The binder covers a patch of strands, loops and a short helical stretch on a DUF3006 domain-containing protein from Bacillales, where aliphatic side chains lie among charged ones.

Target sequence: MDDSTSKNSCAIQRVGKIIKLEDQTVIMLINGKQIEVPLTKIAGEIVPGDLVVWSGKSWSRKSDIV

Starting nanobody (VHH): DVQLVESGGGLVQAGGSLRLSCAASGFTFSKQIMYWGRQAPGKGREWVSAISHDSSRIAYASSVKGRFTISRDNAKNTLYLQMNNLKPEDTALYYCAKFQRTGPFDLYWGQGTQVTVSS

Folding the sequences together gives this model.
Amino acid sequence: MDDSTSKNSCAIQRVGKIIKLEDQTVIMLINGKQIEVPLTKIAGEIVPGDLVVWSGKSWSRKSDIV
Amino acid sequence: DVQLVESGGGLVQAGGSLRLSCAASGFTFSKQIMYWGRQAPGKGREWVSAISHDSSRIAYASSVKGRFTISRDNAKNTLYLQMNNLKPEDTALYYCAKFQRTGPFDLYWGQGTQVTVSS
């Protein structure tokens, strides 16, 4: 019984580093790999070099995490 | 009514310098991340530089690092881009922009100032 309300937050938290901004995306480094992430998935302000954390719905700057 | 008004563009020979300004109004400039982008004809918009509200976090695109310097004067609500050692590939319309804290993607761009670098 994998209830979607509880289980994924422990296993799937990811920290990324913003490498650069593109027109509608960011390039992010996660575990040594660069990926392209839509800007619509970025919650709040960022500067390249920032560390961000995936909340399950969006990436937020690490110091903005409650 | 938010306004971002860029100025300082022009025609310059390769190796030259220009200083761009972005006059901001209609929001609390001193609380906003600001950045510069540029768009060459026939190409997508490219991020150039970013600066946090207190200038403690600054970043540059690799193509301009070491040649361009972003700065801000919060007392004058003005963002700057000092461009040195300009190259023909720097030819573009340069925009300033701000992030907004109210949504996942909410960028406001100025109208741009043209920079043309001749060889």

Numbering runs sequentially along each chain, not by an antibody scheme. At the start, binder Y35 and W47 rest on target L21, binder I33, R57, A59 and F99 line the target's E45 to D50 segment, and binder F105 meets the target's helical L39 and T40. Every structure, gain and loss described here is a computational estimate, not a measurement. Each mutant is compared with its parent, the best design up to that point.

P104G replaces a CDR3 proline that grazes target L39, T40 and I42. It is predicted to boost binding and is carried forward. Glycine makes the same faint contacts, but neighbouring F105 gains a backbone hydrogen bond with target L39, perhaps because the loop is freer to settle.

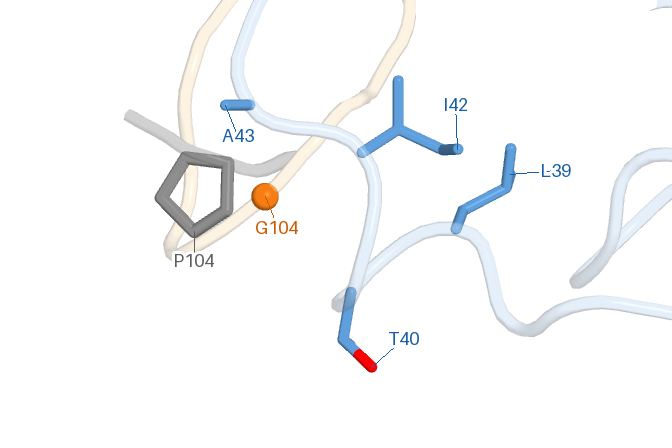
P104G near target L39, T40, I42 and A43, with the old side chain gray, the new orange and target residues blue. Only one of the repeated predictions is pictured each time, with dashes for its possible hydrogen bonds; the discussion ignores those that don't recur across predictions.

F105A removes a CDR3 ring that lies against target L39, I42, E45 and I46, at a position whose backbone bonds to L39 and I42. The mutant ranks worse. Alanine reaches only target L39 and T40 and loses both bonds, suggesting that the ring seats this parent's loop.

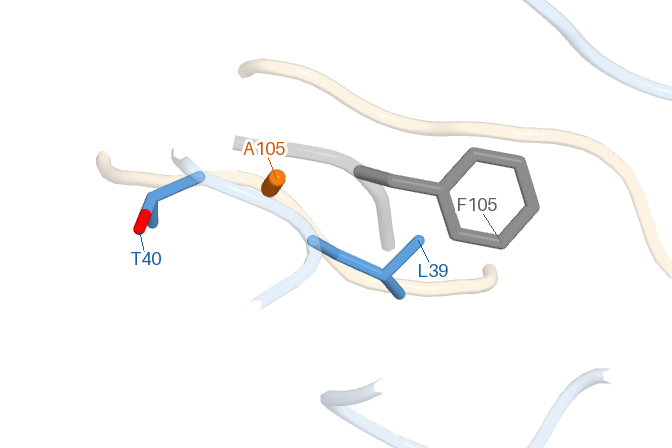
F105A with target L39 and T40, the parent overlaid on the new pose.

D106F changes a CDR3 aspartate with no stable target contact. By the model, binding is less likely. Phenylalanine only brushes target D23, Q24 and L39, while the pose shifts and binder W47 and F99 lose contacts, which may outweigh new hydrogen bonds from binder H53 to target E45.

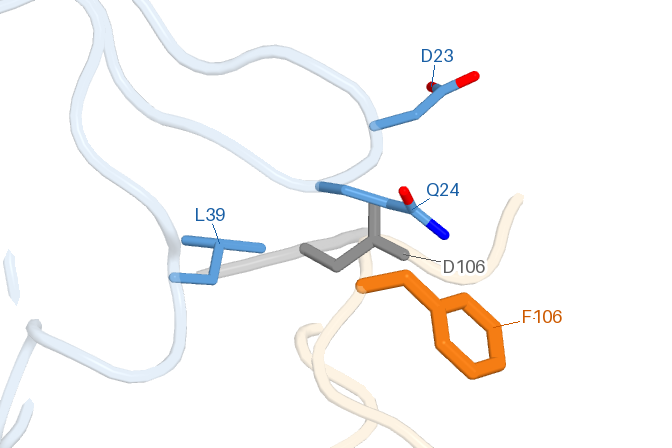
D106F with target D23, Q24 and L39, the parent overlaid on the new pose.

F99I alters the CDR3 ring resting on target G44 and E45. It is predicted to diminish binding. Isoleucine finds no lasting contact and binder F105 loses both backbone bonds, so in this pose the two rings may support each other.

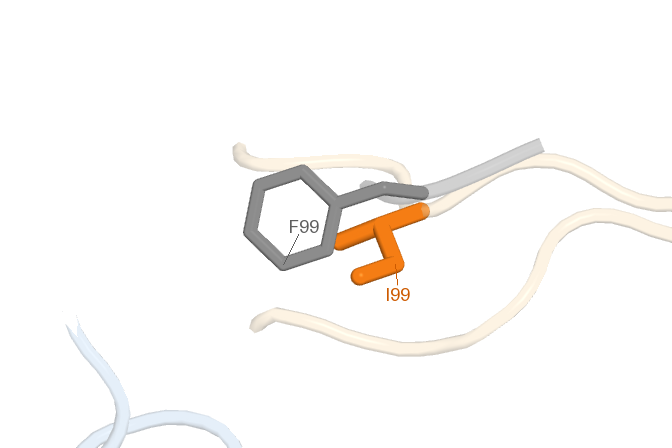
F99I, with the parent overlaid on the new pose.

G103R puts arginine in place of a CDR3 glycine that skims target T40. This ranks worse. Arginine holds on to nothing, and the backbone bonds of binder F105 again disappear, possibly because the loop needs glycine's flexibility here.

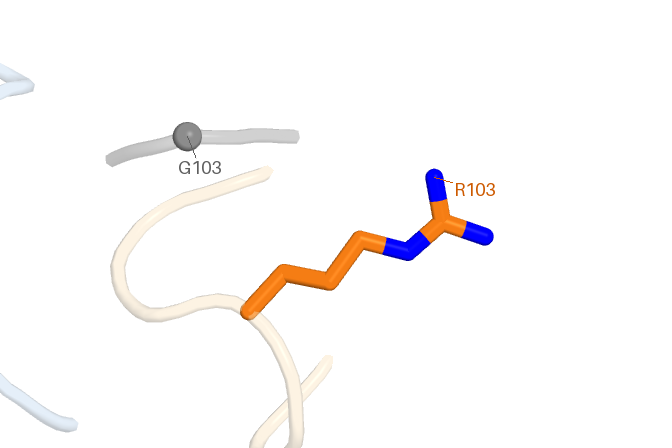
G103R, with the parent superimposed on the new pose.

Y35F+F99V+F105L changes both CDR3 rings along with CDR1 Y35, which contacts target L21 and hydrogen-bonds to the backbone of target I46. The mutant is far less likely to bind, by the model. It cannot be placed reliably; losing a hydroxyl and two rings together may remove too much support.

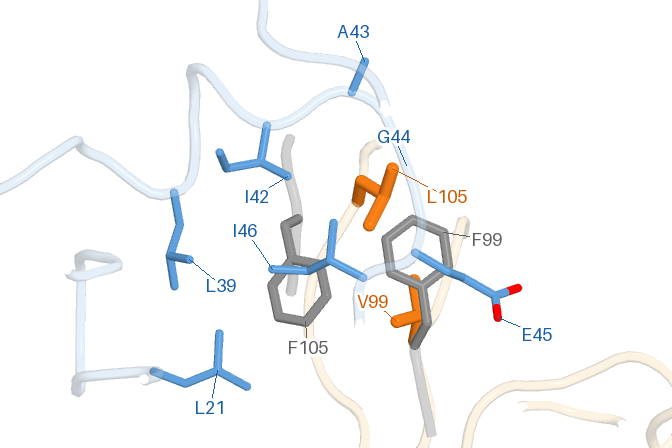
F105L and F99V laid onto the parent's pose, near target L21, L39 and I42 to I46.

A50G+S55G+F105L combines the same F105 substitution with two in CDR2, where A50 touches target V47 and S55 has no regular partner. It ranks far worse. The pose is again uncertain, and although two added glycines could loosen CDR2, no single substitution can be blamed.

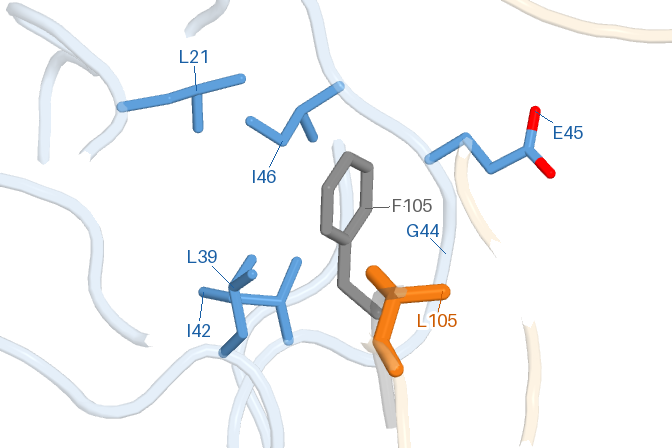
F105L among target L21, L39, I42, G44, E45 and I46.

Y35I+F105A+D106G replaces the tyrosine on target L21 and I46, the ring between target L39 and I46, and the unengaged aspartate. Together they are predicted to boost binding, and this mutant becomes the parent. The pose shifts: I35 keeps target L21, A105 meets target L39 and T40, binder H53 hydrogen-bonds to target E45, and framework R45 forms a salt bridge with target D23. Since F105A alone ranks worse, its effect seems to depend on the accompanying substitutions.

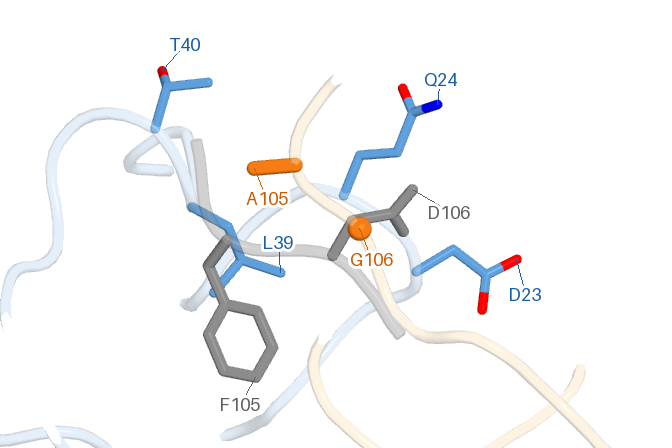
F105A and D106G with target D23, Q24, L39 and T40, the previous parent overlaid on the new pose.

I35P changes the CDR1 isoleucine now lying on target L21. The model makes this mutant less likely to bind. The contact survives, so the cause may be internal, as proline lacks the backbone NH used in strand pairing.

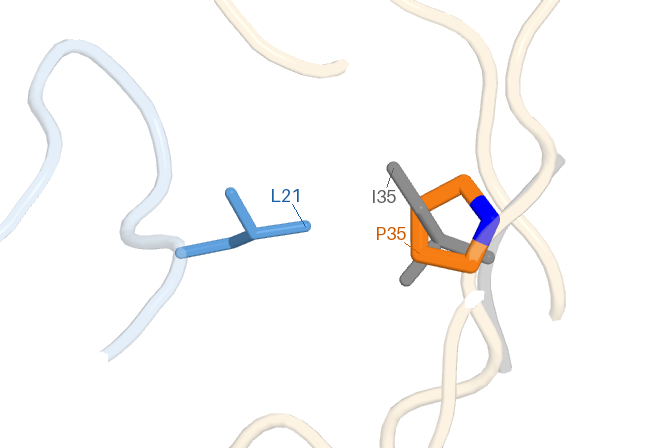
I35P beside target L21.

G106F adds a ring where CDR3 glycine lightly touches target D23, Q24 and L39. It ranks better and is kept. Those contacts stay faint and binder W47 leaves target L21, so contacts do not explain the gain. Phenylalanine ranks worse at this position earlier, but against aspartate and in a different parent.

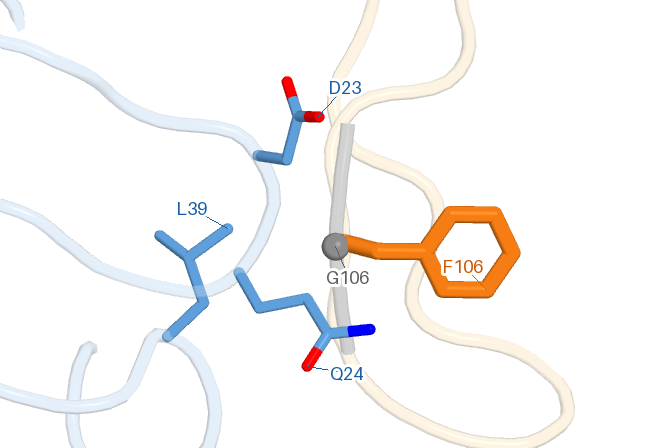
G106F beside target D23, Q24 and L39.

I51T+R57F+A59V alters CDR2, where I51 grazes target V47, A59 rests on target P48, and R57 forms salt bridges with target E45 and D50. The set is predicted to diminish binding sharply. No dependable pose emerges. Removing the positive charge between two acids is a plausible cause, though it is not tested alone.

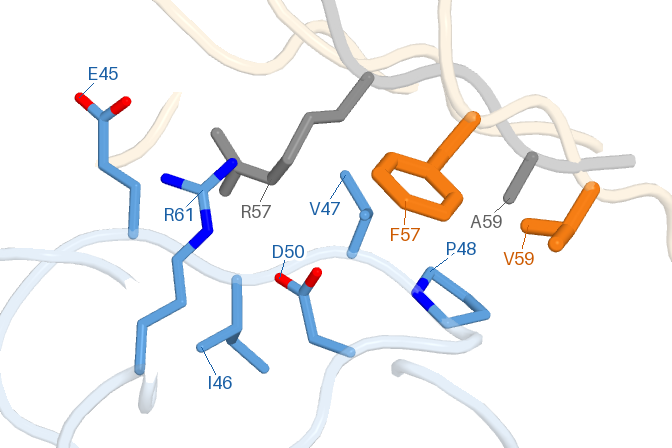
R57F and A59V with target E45 to P48, D50 and R61.

H53W enlarges the CDR2 histidine that lies against target E45 and hydrogen-bonds to it through side chain and backbone. The result ranks far worse. Tryptophan makes no persistent contact, and binder R57 loses its bridge to E45. The larger ring probably cannot fit this polar network.

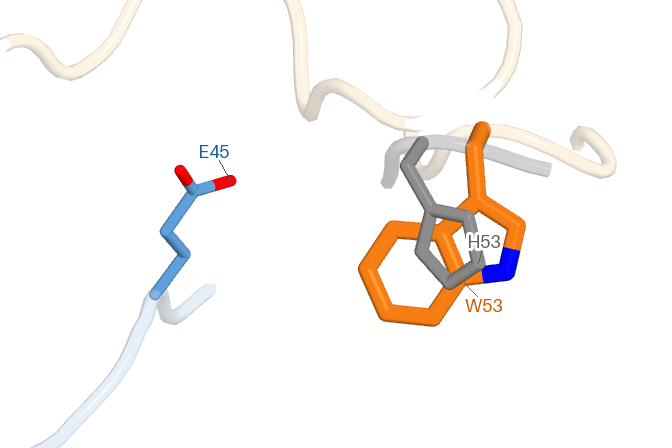
H53W beside target E45.

A59M+F99W+F106Y enlarges three binder residues: A59 on target P48, F99 on target L21, L39 and I46, and the lightly engaged F106. Binding is far less likely, by the model. Their contacts persist and tryptophan even adds target I42, so lost contacts are no explanation, although crowding might be.

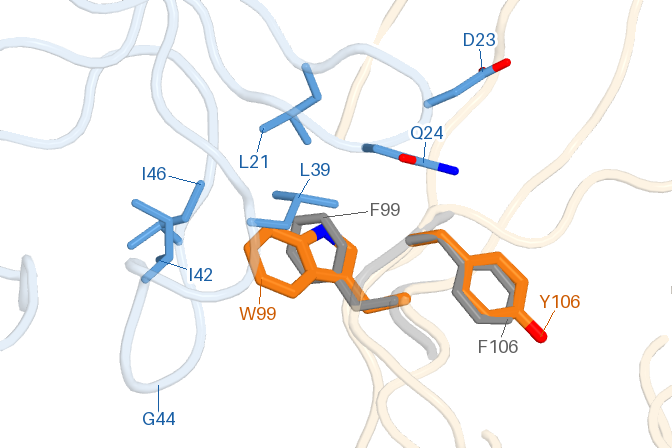
F99W and F106Y with target L21, D23, Q24, L39, I42 and I46.

I33L+A105Y+L107I changes CDR1 I33 on target E45 and V47, CDR3 A105 on target L39 and T40, and CDR3 L107 on target E22 and D23. This mutant ranks worse. L33 adds target I46, Y105 gains no partner and I107 loses target E22. That loss or the tyrosine's bulk could be responsible.

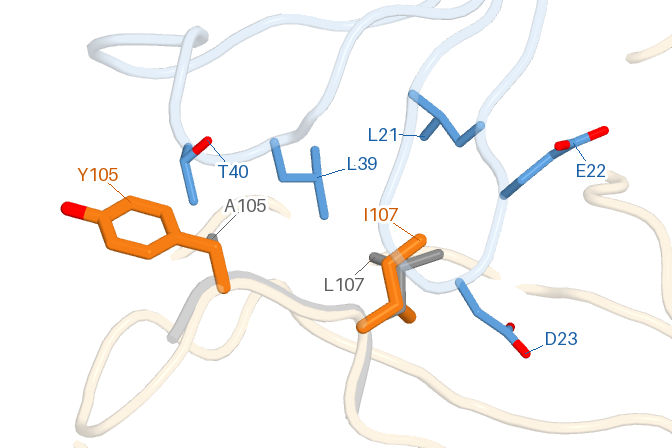
L107I and A105Y with target L21, E22, D23, L39 and T40.

A50G removes a CDR2 methyl group that only brushes target V47 and P48. It is predicted to diminish binding greatly. Glycine still grazes V47, but binder R57 loses its salt bridge with target E45. Alanine may matter mainly by holding CDR2 in shape.

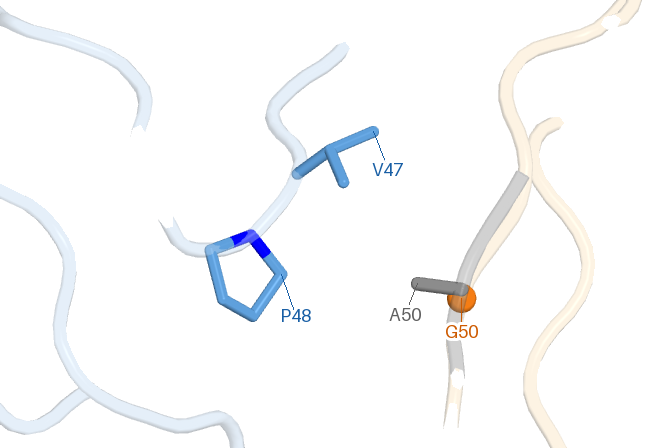
A50G beside target V47 and P48.

I51D introduces a charge at a CDR2 position in marginal contact with target V47. It ranks worse. Aspartate touches V47 just as lightly, while binder A50 takes over from R57 in packing against it. Position 51 usually faces a nanobody's core, where a charge would likely be unwelcome.

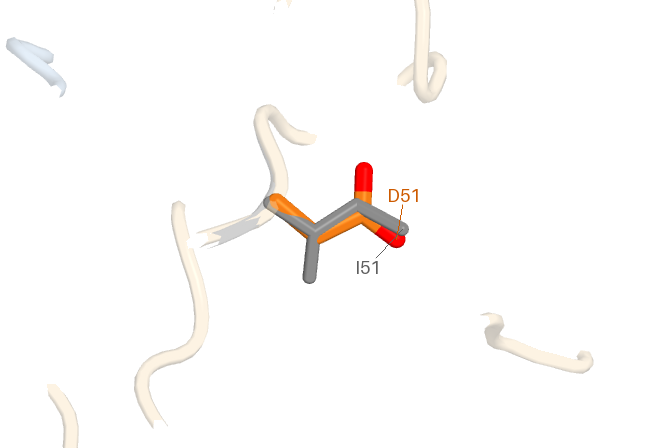
Close-up of I51D in the binder.

R101H replaces a CDR3 arginine that hydrogen-bonds to the backbone of target L39, I42 and G44. By the model, the mutant is less likely to bind. Histidine keeps no steady contact, probably for lack of reach, and binder I33 loses its backbone bond to target E45.

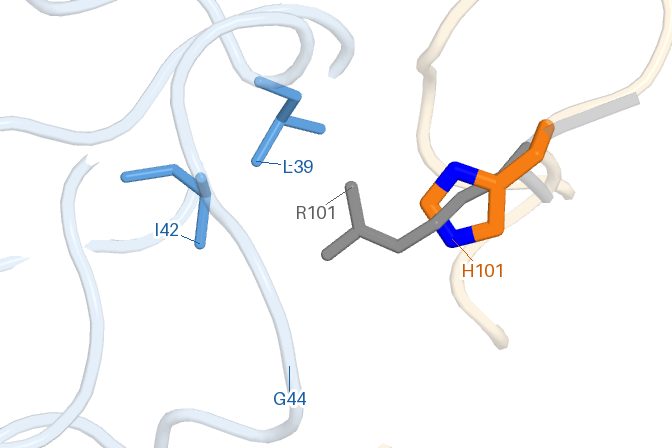
R101H with target L39, I42 and G44.

R101S puts a small polar residue in place of the same backbone-binding arginine. It also ranks worse. Serine makes none of those bonds, which suggests that the site needs arginine's length and multiple donors.

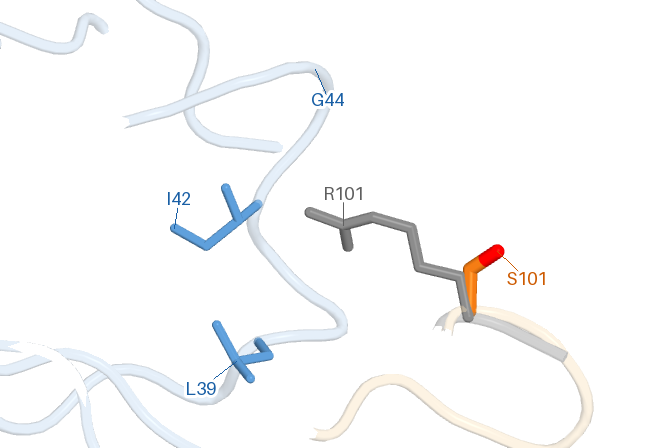
R101S with target L39, I42 and G44.

I33A+F99I+F106S shrinks I33 on target E45 and V47, F99 on target L21, L39 and I46, and F106 near target D23, Q24 and L39. The combination is predicted to boost binding and is retained. A33 keeps its backbone bond to target E45, I99 contacts target I46, and binder A50 settles on target V47, though binder R45 loses its salt bridge. Smaller side chains may allow a closer fit, but none can be credited alone, and F99I by itself ranks worse in an earlier parent.

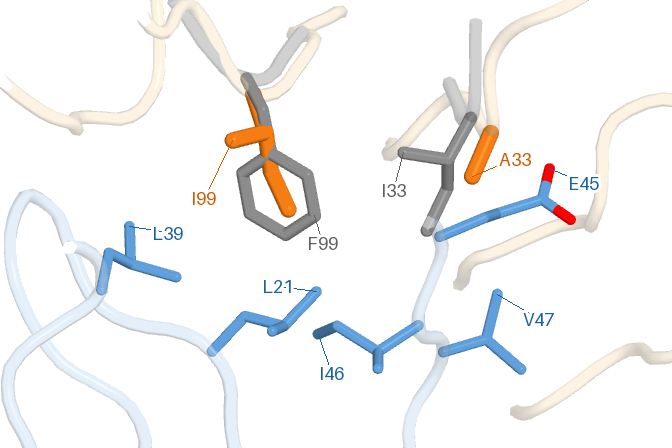
I33A and F99I with target L21, L39, E45, I46 and V47.

The best design overall carries I33A+Y35I+F99I+P104G+F105A+D106S. It ranks far better than the start, and its interface is predicted with confidence.

Final sequence: DVQLVESGGGLVQAGGSLRLSCAASGFTFSKQAMIWGRQAPGKGREWVSAISHDSSRIAYASSVKGRFTISRDNAKNTLYLQMNNLKPEDTALYYCAKIQRTGGASLYWGQGTQVTVSS

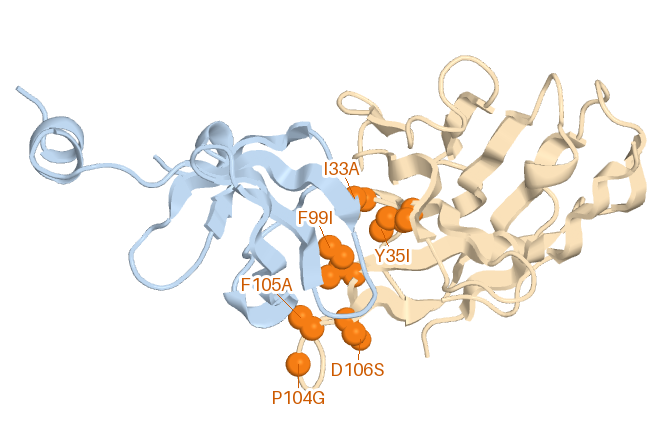
The final complex, with the target pale blue, the binder pale orange and side chains that differ from the start as orange spheres.

The predictions favor a binder that surrounds target E45 with polar partners: histidine at 53, the backbone at 33, and arginine at 57, which also bridges to target D50. They favor another arginine at 101 to reach the backbone of target I42 and G44, while the binder's L107 backbone and W109 bond to target D23. Nonpolar contacts come from binder W47 on target K20 and P48, and from modest aliphatic side chains: I35 on target L21, I99 on target I46, A50 on target V47, A59 on target P48, and A105 on target L39 and T40. Glycine is preferred at binder positions 103 and 104.

In the binder, the predictions disfavor glycine at 50, proline at 35, aspartate at 51, tryptophan at 53 and shorter residues at 101, as well as the combinations that remove R57 or add bulk at 59, 99 and 105. Preferences at 99, 105 and 106 vary with the surrounding sequence and pose, so those positions are best judged together.